# Mutating a minibinder against a peptidyl-prolyl isomerase

The target is a peptidyl-prolyl cis-trans isomerase from Gammaproteobacteria.

Target sequence: MYKSIITGLALLAFCTQAQAVEVDILTSQGTIRIDLNEEAAPKTVENFLRYVDEGFYDDTIFHRVIRGFMVQGGGFTEDLERKNTHKAVAYEGDNQLSNNRGTIAMARTQDPNSATSQFFINQVDNNFLNHGARGGAGYTVFGQVVSGMGIMDTISALPTGSVGPYQNVPNTPVIIKSVTRVN

Starting binder, our first reference: MTLEEQVIKLIKQLMMKGIDVDDEKIDSIAEKFLKKYFNEGDKKVDFDDDDSVFDALSEFIKELKEKGEI

The two are predicted to dock like this:
């Protein structure tokens, strides 16, 4: 009659194993470590980690770099070819997280439910990007840089120019070599 | 200087040239402008080029006035 007790203990062990989820973004300018906020943005983090686990971000670039604002990437190859993406992820920007310096958030079109693979890292506090700021949807924050903000500041200061229809493109490509889970 | 502060500076320059904008609306105009031109899509504004920003901002203010939003 003692076989039933073992099953109950296994379930309790799974409930206690919640762990911080971190990724390393290895760039041509150095490594940036991000702490992902699964509690605040569960669908967004799942979507991002799907691209990470597929190697989707390998050899993509930071293609849009605006000093005093943010650094955006994760959608284009070095030749500015847009990569094919999965279905868009639902908007989670009403999660009480602000677009403060060092946060990572999803890039999108005007439709709040249009984010796919592209993300940006806020170089400064960008409160006007928050949910409800100046009315309407914001941009979903789903994590925070825990090391490498000096590298982000260096990227933000790189010279940029226009390439066809794209503005603010770094003159020397900033390559995302890989994005990998930590541990 | 943040990008928002740079845009606010350019709005004030337009006002000195005679564009009629109420002082209490300057921050709102700057932030609406930046949200509009941040999204994925037709990206016509070069934020490293003050003349590009100035021209787009002047047109944006005209649009807001025509819609009665300012």
């Amino acid at each position: 009659m003692y076989k039933s007790i073992i099953t109950g203990l296994a379930l309790l062990a799974f409930c206690t194993q919640a762990q911080a989820v971190e990724v390393d973004i290895l760039t041509s300018q150095g490594t940036i470590r991000i702490d992902l906020n699964e509690e605040a943005a569960p669908k967004t983090v799942e979507n991002f980690l799907r691209y990470v686990d597929e190697g989707f971000y390998d050899d993509t670039i930071f293609h849009r770099v605006i000093r005093g604002f943010m650094v955006q990437g994760g959608g284009f190859t070095e030749d500015l070819e847009r990569k094919n993406t999965h279905k868009a992820v639902a908007y989670e920007g009403d999660n009480q997280l602000s677009n403060n310096r060092g946060t990572i958030a999803m890039a999108r079109t005007q439709d709040p439910n249009s984010a796919t693979s592209q993300f940006f890292i806020n170089q400064v506090d960008n409160n006007f990007l928050n949910h409800g700021a100046r009315g309407g949807a914001g941009y979903t924050v789903f994590g925070q840089v825990v090391s490498g903000m000096g590298i982000m500041d260096t990227i933000s200061a790189l010279p940029t120019g226009s390439v066809g229809p794209y503005q603010n493109v770094p003159n020397t490509p900033v390559i995302i070599k890989s994005v990998t889970r930590v541990n | 200087m943040t990008l928002e502060e740079q845009v606010i500076k350019l709005i004030k320059q337009l006002m000195m040239k005679g564009i009629d904008v109420d002082d209490e609306k300057i921050d709102s105009i700057a932030e609406k402008f930046l949200k509009k031109y941040f999204n994925e899509g037709d990206k016509k504004v070069d934020f490293d080029d003050d003349d590009s920003v100035f021209d787009a901002l002047s047109e944006f203010i005209k649009e807001l006035k025509e819609k009665g939003e300012i």

Every structure here is modelled, and every verdict on binding is computed from the modelled interface, not measured.

## E4D and L34V

True or false: the E4D/L34V mutant binds less tightly than the reference?

Prediction: True, far less tightly, so the reference stays. Binder Leu34, in helix 2, rests against target Phe128, which binder Glu4, in helix 1, only grazes. The mutant cannot be placed reliably, so its contacts offer no explanation.

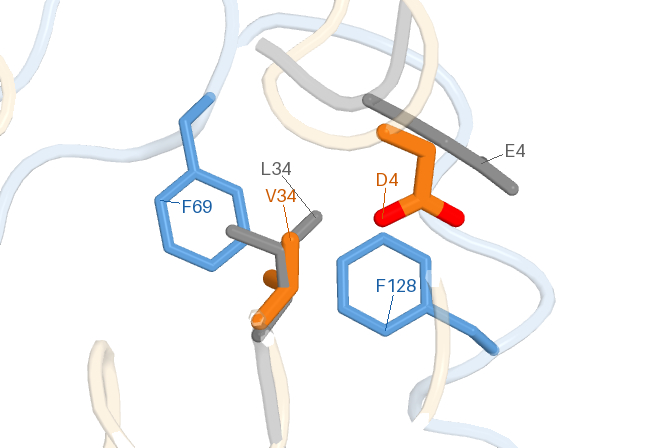
L34V and E4D overlaid on the earlier pose, with old side chains gray, new ones orange, and target Phe69 and Phe128 blue. In every panel, a dashed line is a polar contact in that particular model; a bond that most other predictions lack is treated as absent in the text.

## D48N

Can you tell me what D48N does to affinity?

Prediction: It raises it, and this mutant becomes the reference. The binder's loop residue Asp48 hydrogen-bonds to target Thr160 and Asn168. Asn48 keeps those partners and adds the backbone of target Val65 and Arg67, probably because an amide can donate hydrogen bonds where a carboxylate only accepts.

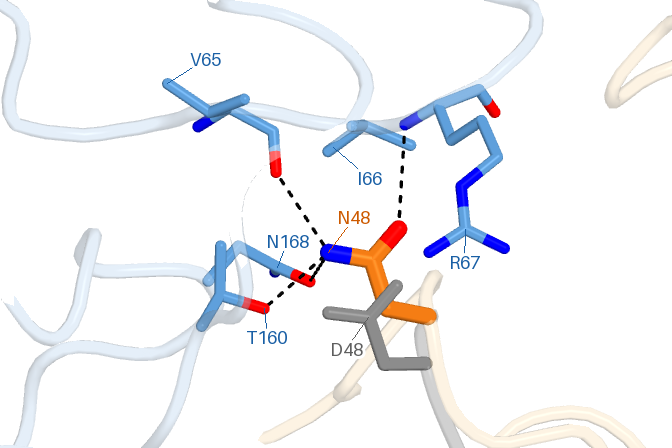
D48N with target Val65, Arg67, Thr160 and Asn168.

## S28E and K35L

Could S28E with K35L weaken the interaction?

Prediction: Unlikely; they should strengthen it, and both join the reference. In binder helix 2, Leu35 gives up lysine's hydrogen bond to the target's Ala137 backbone but lies against Arg134 as well as Phe128. Binder Glu28 and Glu31 also settle against that arginine. Closer packing may explain the gain, though neither mutation is tested alone.

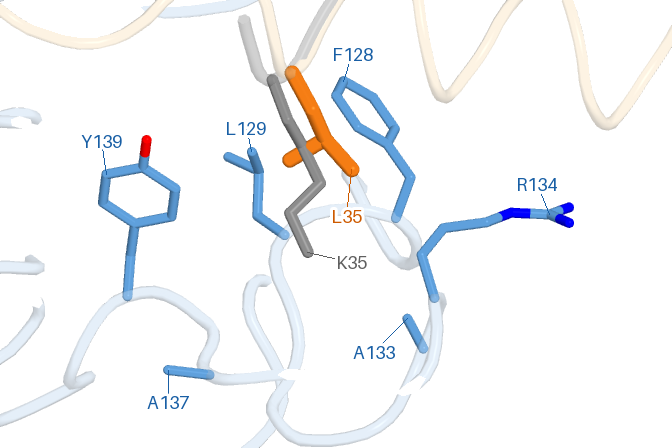
K35L with target Phe128, Arg134 and Ala137.

## F38K

True or false: the F38K mutant binds less tightly than the reference?

Prediction: True, by a wide margin, so Phe38 stays. This ring at the end of binder helix 2 nestles among target Phe69, Met70, Phe120, Leu129 and Tyr139. Lysine finds no lasting contact and the binder shifts position, presumably because a charge is costly to bury in so hydrophobic a pocket.

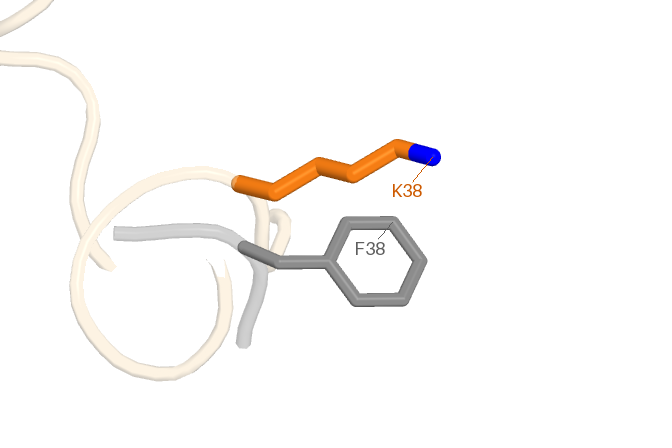
F38K, with the old binder overlaid on the new pose.

## N39G and E40L

What do N39G and E40L do to affinity?

Prediction: They leave it about unchanged and are not kept. In the binder's loop, Gly39 loses asparagine's packing against target Thr109 and Gln110. Leu40 trades a salt bridge with target Arg82 for broader packing, keeping the backbone hydrogen bond to target Arg108. Gains and losses may cancel.

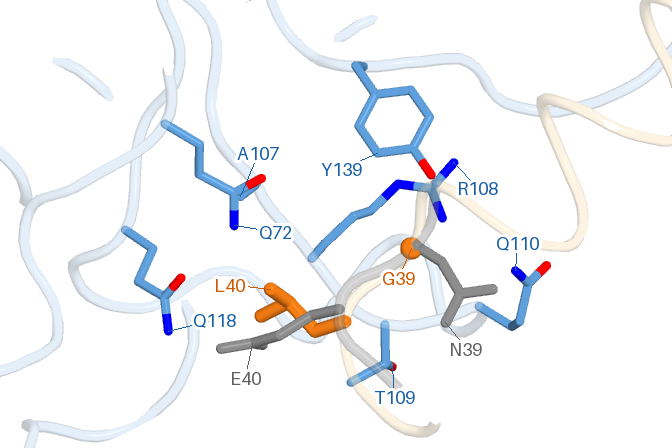
N39G and E40L with target Arg108, Thr109 and Gln110.

## E28L and D46Y

Could E28L with D46Y weaken the interaction?

Prediction: Yes, it likely weakens it greatly, and the reference stands. Binder Leu28 hardly reaches target Arg134 and lacks glutamate's complementary charge. In the binder's loop, Tyr46 leans on target Gln167, but Asn48 loses its bonds to target Val65 and Arg67. Either mutation could be responsible.

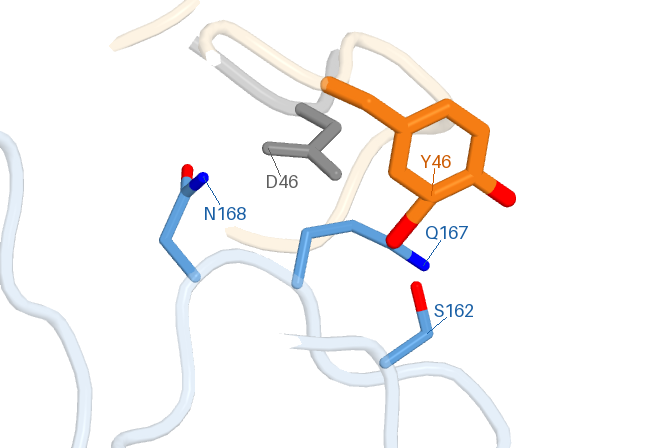
D46Y with target Ser162, Gln167 and Asn168.

## F47N

True or false: the F47N mutant binds less tightly than the reference?

Prediction: True, much less tightly, so Phe47 remains. This binder ring sits against target Ile66, which the smaller, polar asparagine merely brushes. Neighbouring Asn48 also lets go of target Val65 and Arg67, suggesting that phenylalanine helps position the loop.

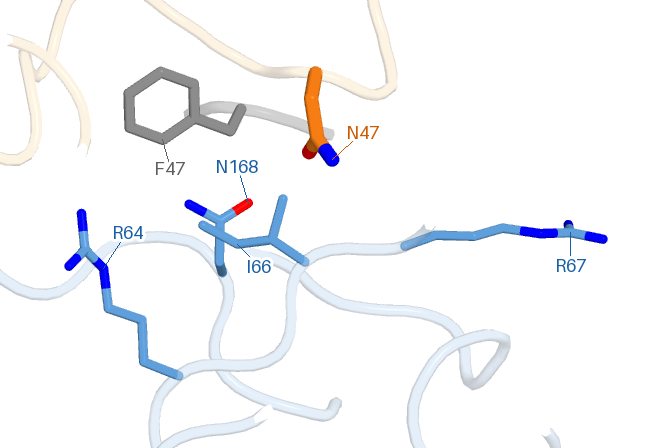
F47N with target Ile66, Arg67 and Asn168.

## Y37D and F47Y

Can you tell me what Y37D and F47Y do to affinity?

Prediction: They lower it, and both are dropped. Binder Asp37, in helix 2, gains a salt bridge with target Arg64, and Tyr47 still meets target Ile66. Yet binder Asn48 again loses its bonds to target Val65 and Arg67, which may outweigh the gains.

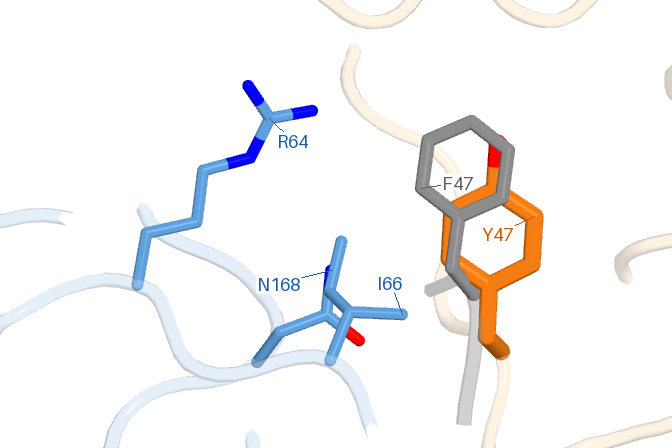
F47Y with target Arg64, Ile66 and Asn168.

## L35A

Could L35A weaken the interaction?

Prediction: Yes, probably severely, so Leu35 stays. Alanine scarcely reaches target Phe128 and Arg134, where leucine fits closely, and binder Glu28 and Glu31 stop packing against that arginine. Leucine's bulk seems to hold this patch together.

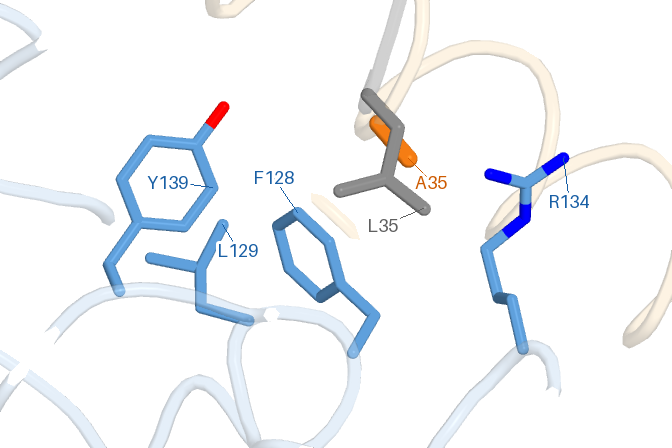
L35A with target Phe128, Arg134 and Tyr139.

## Q6R and N39A

True or false: the Q6R/N39A mutant binds less tightly than the reference?

Prediction: False; it should bind more tightly, and it becomes the reference. In binder helix 1, Gln6 has no stable target partner, whereas the longer Arg6 hydrogen-bonds to the backbone of target Arg67. Binder Ala39 preserves the packing against target Thr109 and Gln110, and the backbone of binder Lys36 gains a hydrogen bond to that glutamine. The credit cannot be divided between the mutations.

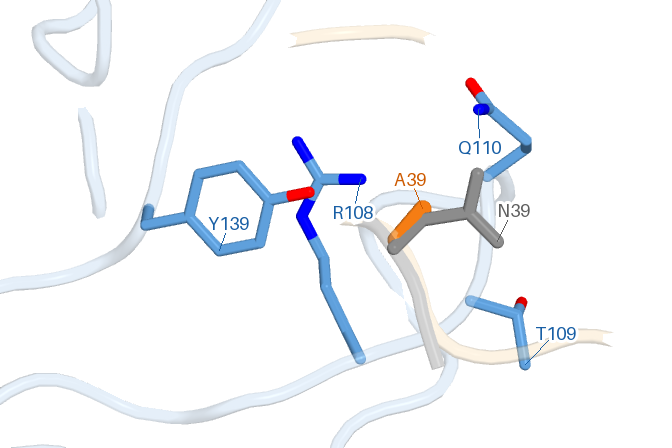
N39A with target Thr109 and Gln110.

## L3Y and E28R

What do L3Y and E28R do to affinity?

Prediction: They lower it sharply and are discarded. Binder Tyr3, in helix 1, keeps leucine's contacts with target Gly68 and Phe69 and adds Ile66. Binder Arg28, however, puts a positive charge beside target Arg134. Repulsion is a plausible cause, though the tyrosine may contribute.

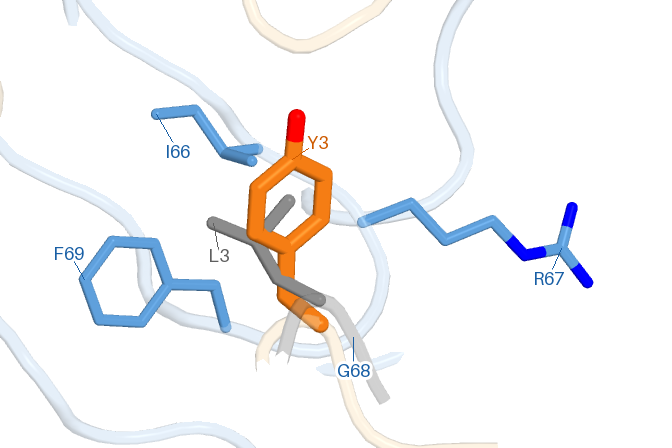
L3Y with target Ile66, Gly68 and Phe69.

## T2N and L34M

Could T2N with L34M weaken the interaction?

Prediction: Unlikely; it should stay similar, and the reference is unchanged. Near the binder's N-terminus, Asn2 keeps threonine's contact with target Val124 and adds Gly68. Binder Met34 covers target Phe128 as leucine does, apparently an adequate hydrophobic substitute.

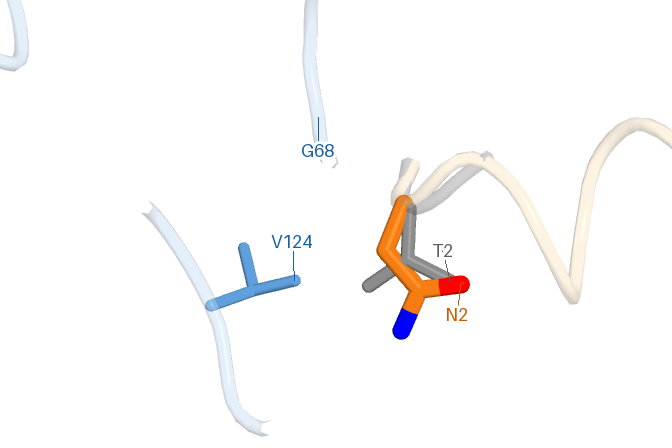
T2N with target Gly68 and Val124.

## A39L and E40Y

True or false: the A39L/E40Y mutant binds less tightly than the reference?

Prediction: True, so neither mutation is kept. Both larger side chains find packing around target Thr109, but Tyr40 lacks glutamate's hydrogen bonds to target Gln72 and Arg108, and binder Lys36 loses its bond to target Gln110. The combined bulk may displace the loop's backbone.

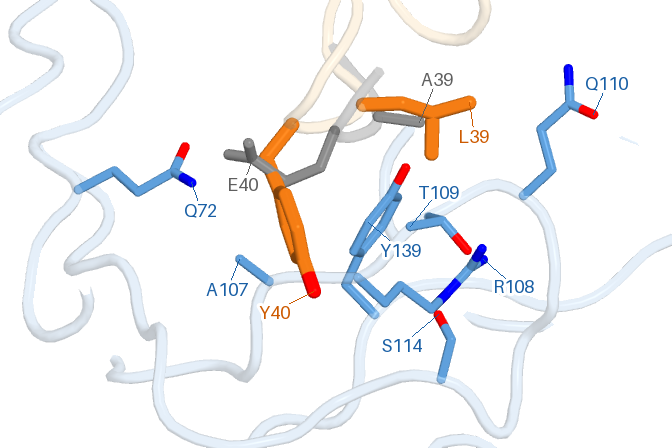
A39L and E40Y with target Gln72, Arg108, Thr109 and Gln110.

## R6D and L34F

Can you tell me what R6D and L34F do to affinity?

Prediction: They lower it, and the reference holds. Binder Asp6 loses arginine's hydrogen bond to target Arg67. Binder Phe34 reaches target Phe69 as well as Phe128, but binder Leu35 comes off Phe128 and binder Tyr37 loses its bond to target Arg64. The missing donor, crowding by the ring, or both could matter.

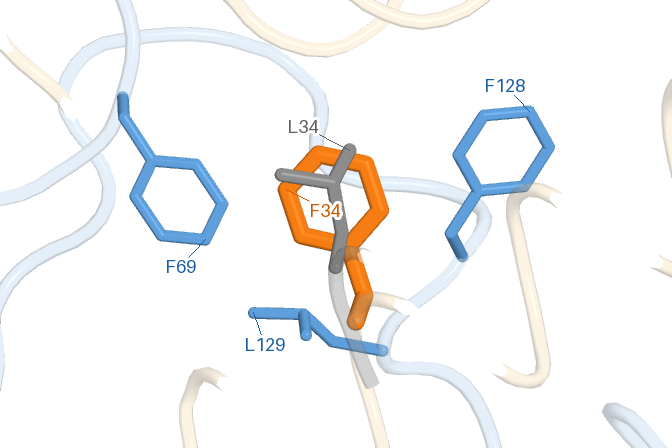
L34F with target Phe69, Phe128 and Leu129.

## L3I

Could L3I weaken the interaction?

Prediction: Unlikely; binding should be roughly equal, and Leu3 is retained. Isoleucine preserves the backbone hydrogen bond to target Gly68 and the packing against target Phe69. It also touches target Phe128, while binder Glu40 loses some contacts, with no evident net benefit.

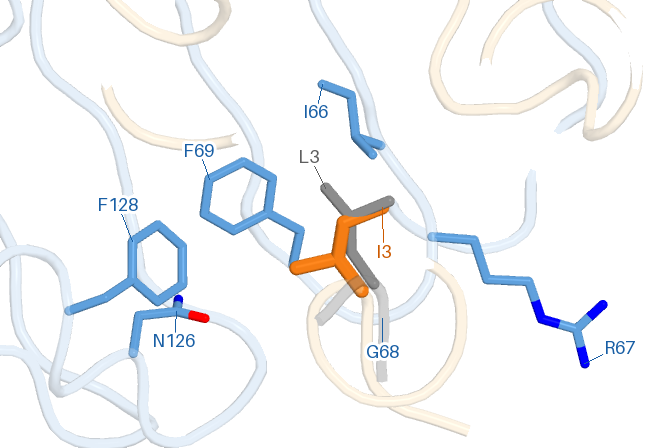
L3I with target Gly68, Phe69 and Phe128.

## F38L

True or false: the F38L mutant binds less tightly than the reference?

Prediction: True, and Phe38 stays again. Leucine keeps the backbone bond to target Arg64 and touches target Phe69 and Phe128, but misses the pocket's Met70, Phe120, Leu129 and Tyr139. Being hydrophobic seems insufficient without the ring's size and shape.

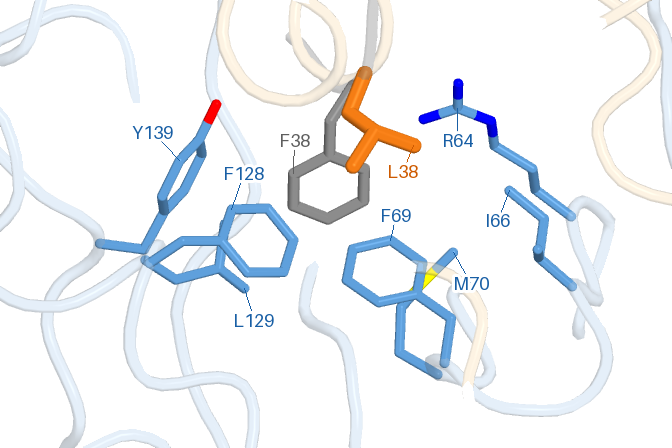
F38L with target Arg64, Phe69, Met70, Leu129 and Tyr139.

## L3P

What does L3P do to affinity?

Prediction: It lowers it greatly, so the reference stands. Proline makes nonpolar contacts with target Phe69, Val124 and Phe128, but leucine's backbone hydrogen bond to target Gly68 disappears, as does the bond from binder Arg6 to target Arg67. Proline's lack of a backbone NH is a likely cause.

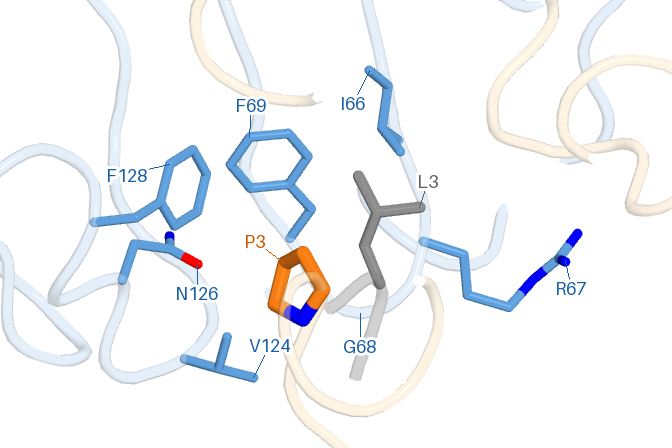
L3P with target Arg67, Gly68, Phe69 and Phe128.

## What does this target want from a binder?

The best design carries Q6R, S28E, K35L, N39A and D48N, and is predicted to bind far better than the start.

Final sequence: MTLEERVIKLIKQLMMKGIDVDDEKIDEIAEKFLLKYFAEGDKKVDFNDDDSVFDALSEFIKELKEKGEI

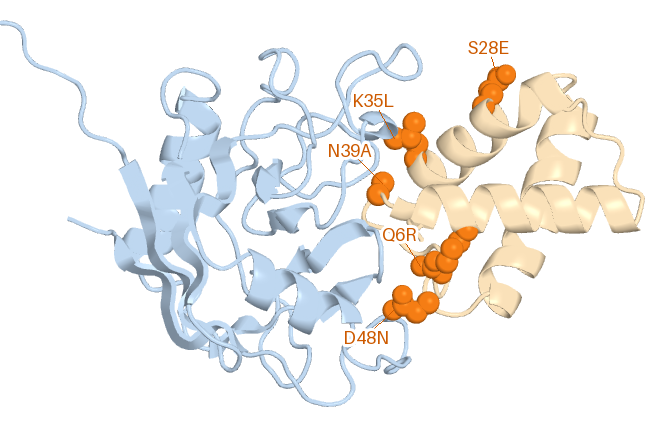
The final complex, with the target pale blue, the binder pale orange and side chains that differ from the start as orange spheres.

The predictions favor a hydrophobic centre on the binder: Phe38 in the target's largely aromatic pocket, Leu35 against target Phe128 and Arg134, and leucine or methionine at position 34. In the binder's loop they favor Phe47 against target Ile66, followed by Asn48 bonding to the target's backbone. Binder position 3 suits leucine or isoleucine, with its backbone free to bond to target Gly68.

With less certainty, since these come from paired mutations, they favor binder Arg6, Glu28 near target Arg134, and a small residue at 39, while position 40 accepts glutamate or leucine if its backbone bond survives.

They argue against proline at 3, alanine at 35, lysine or leucine at 38 and asparagine at 47. More tentatively, they also disfavor positive charge at 28, bulk at both 39 and 40, and new contacts gained at the expense of Asn48's hydrogen bonds.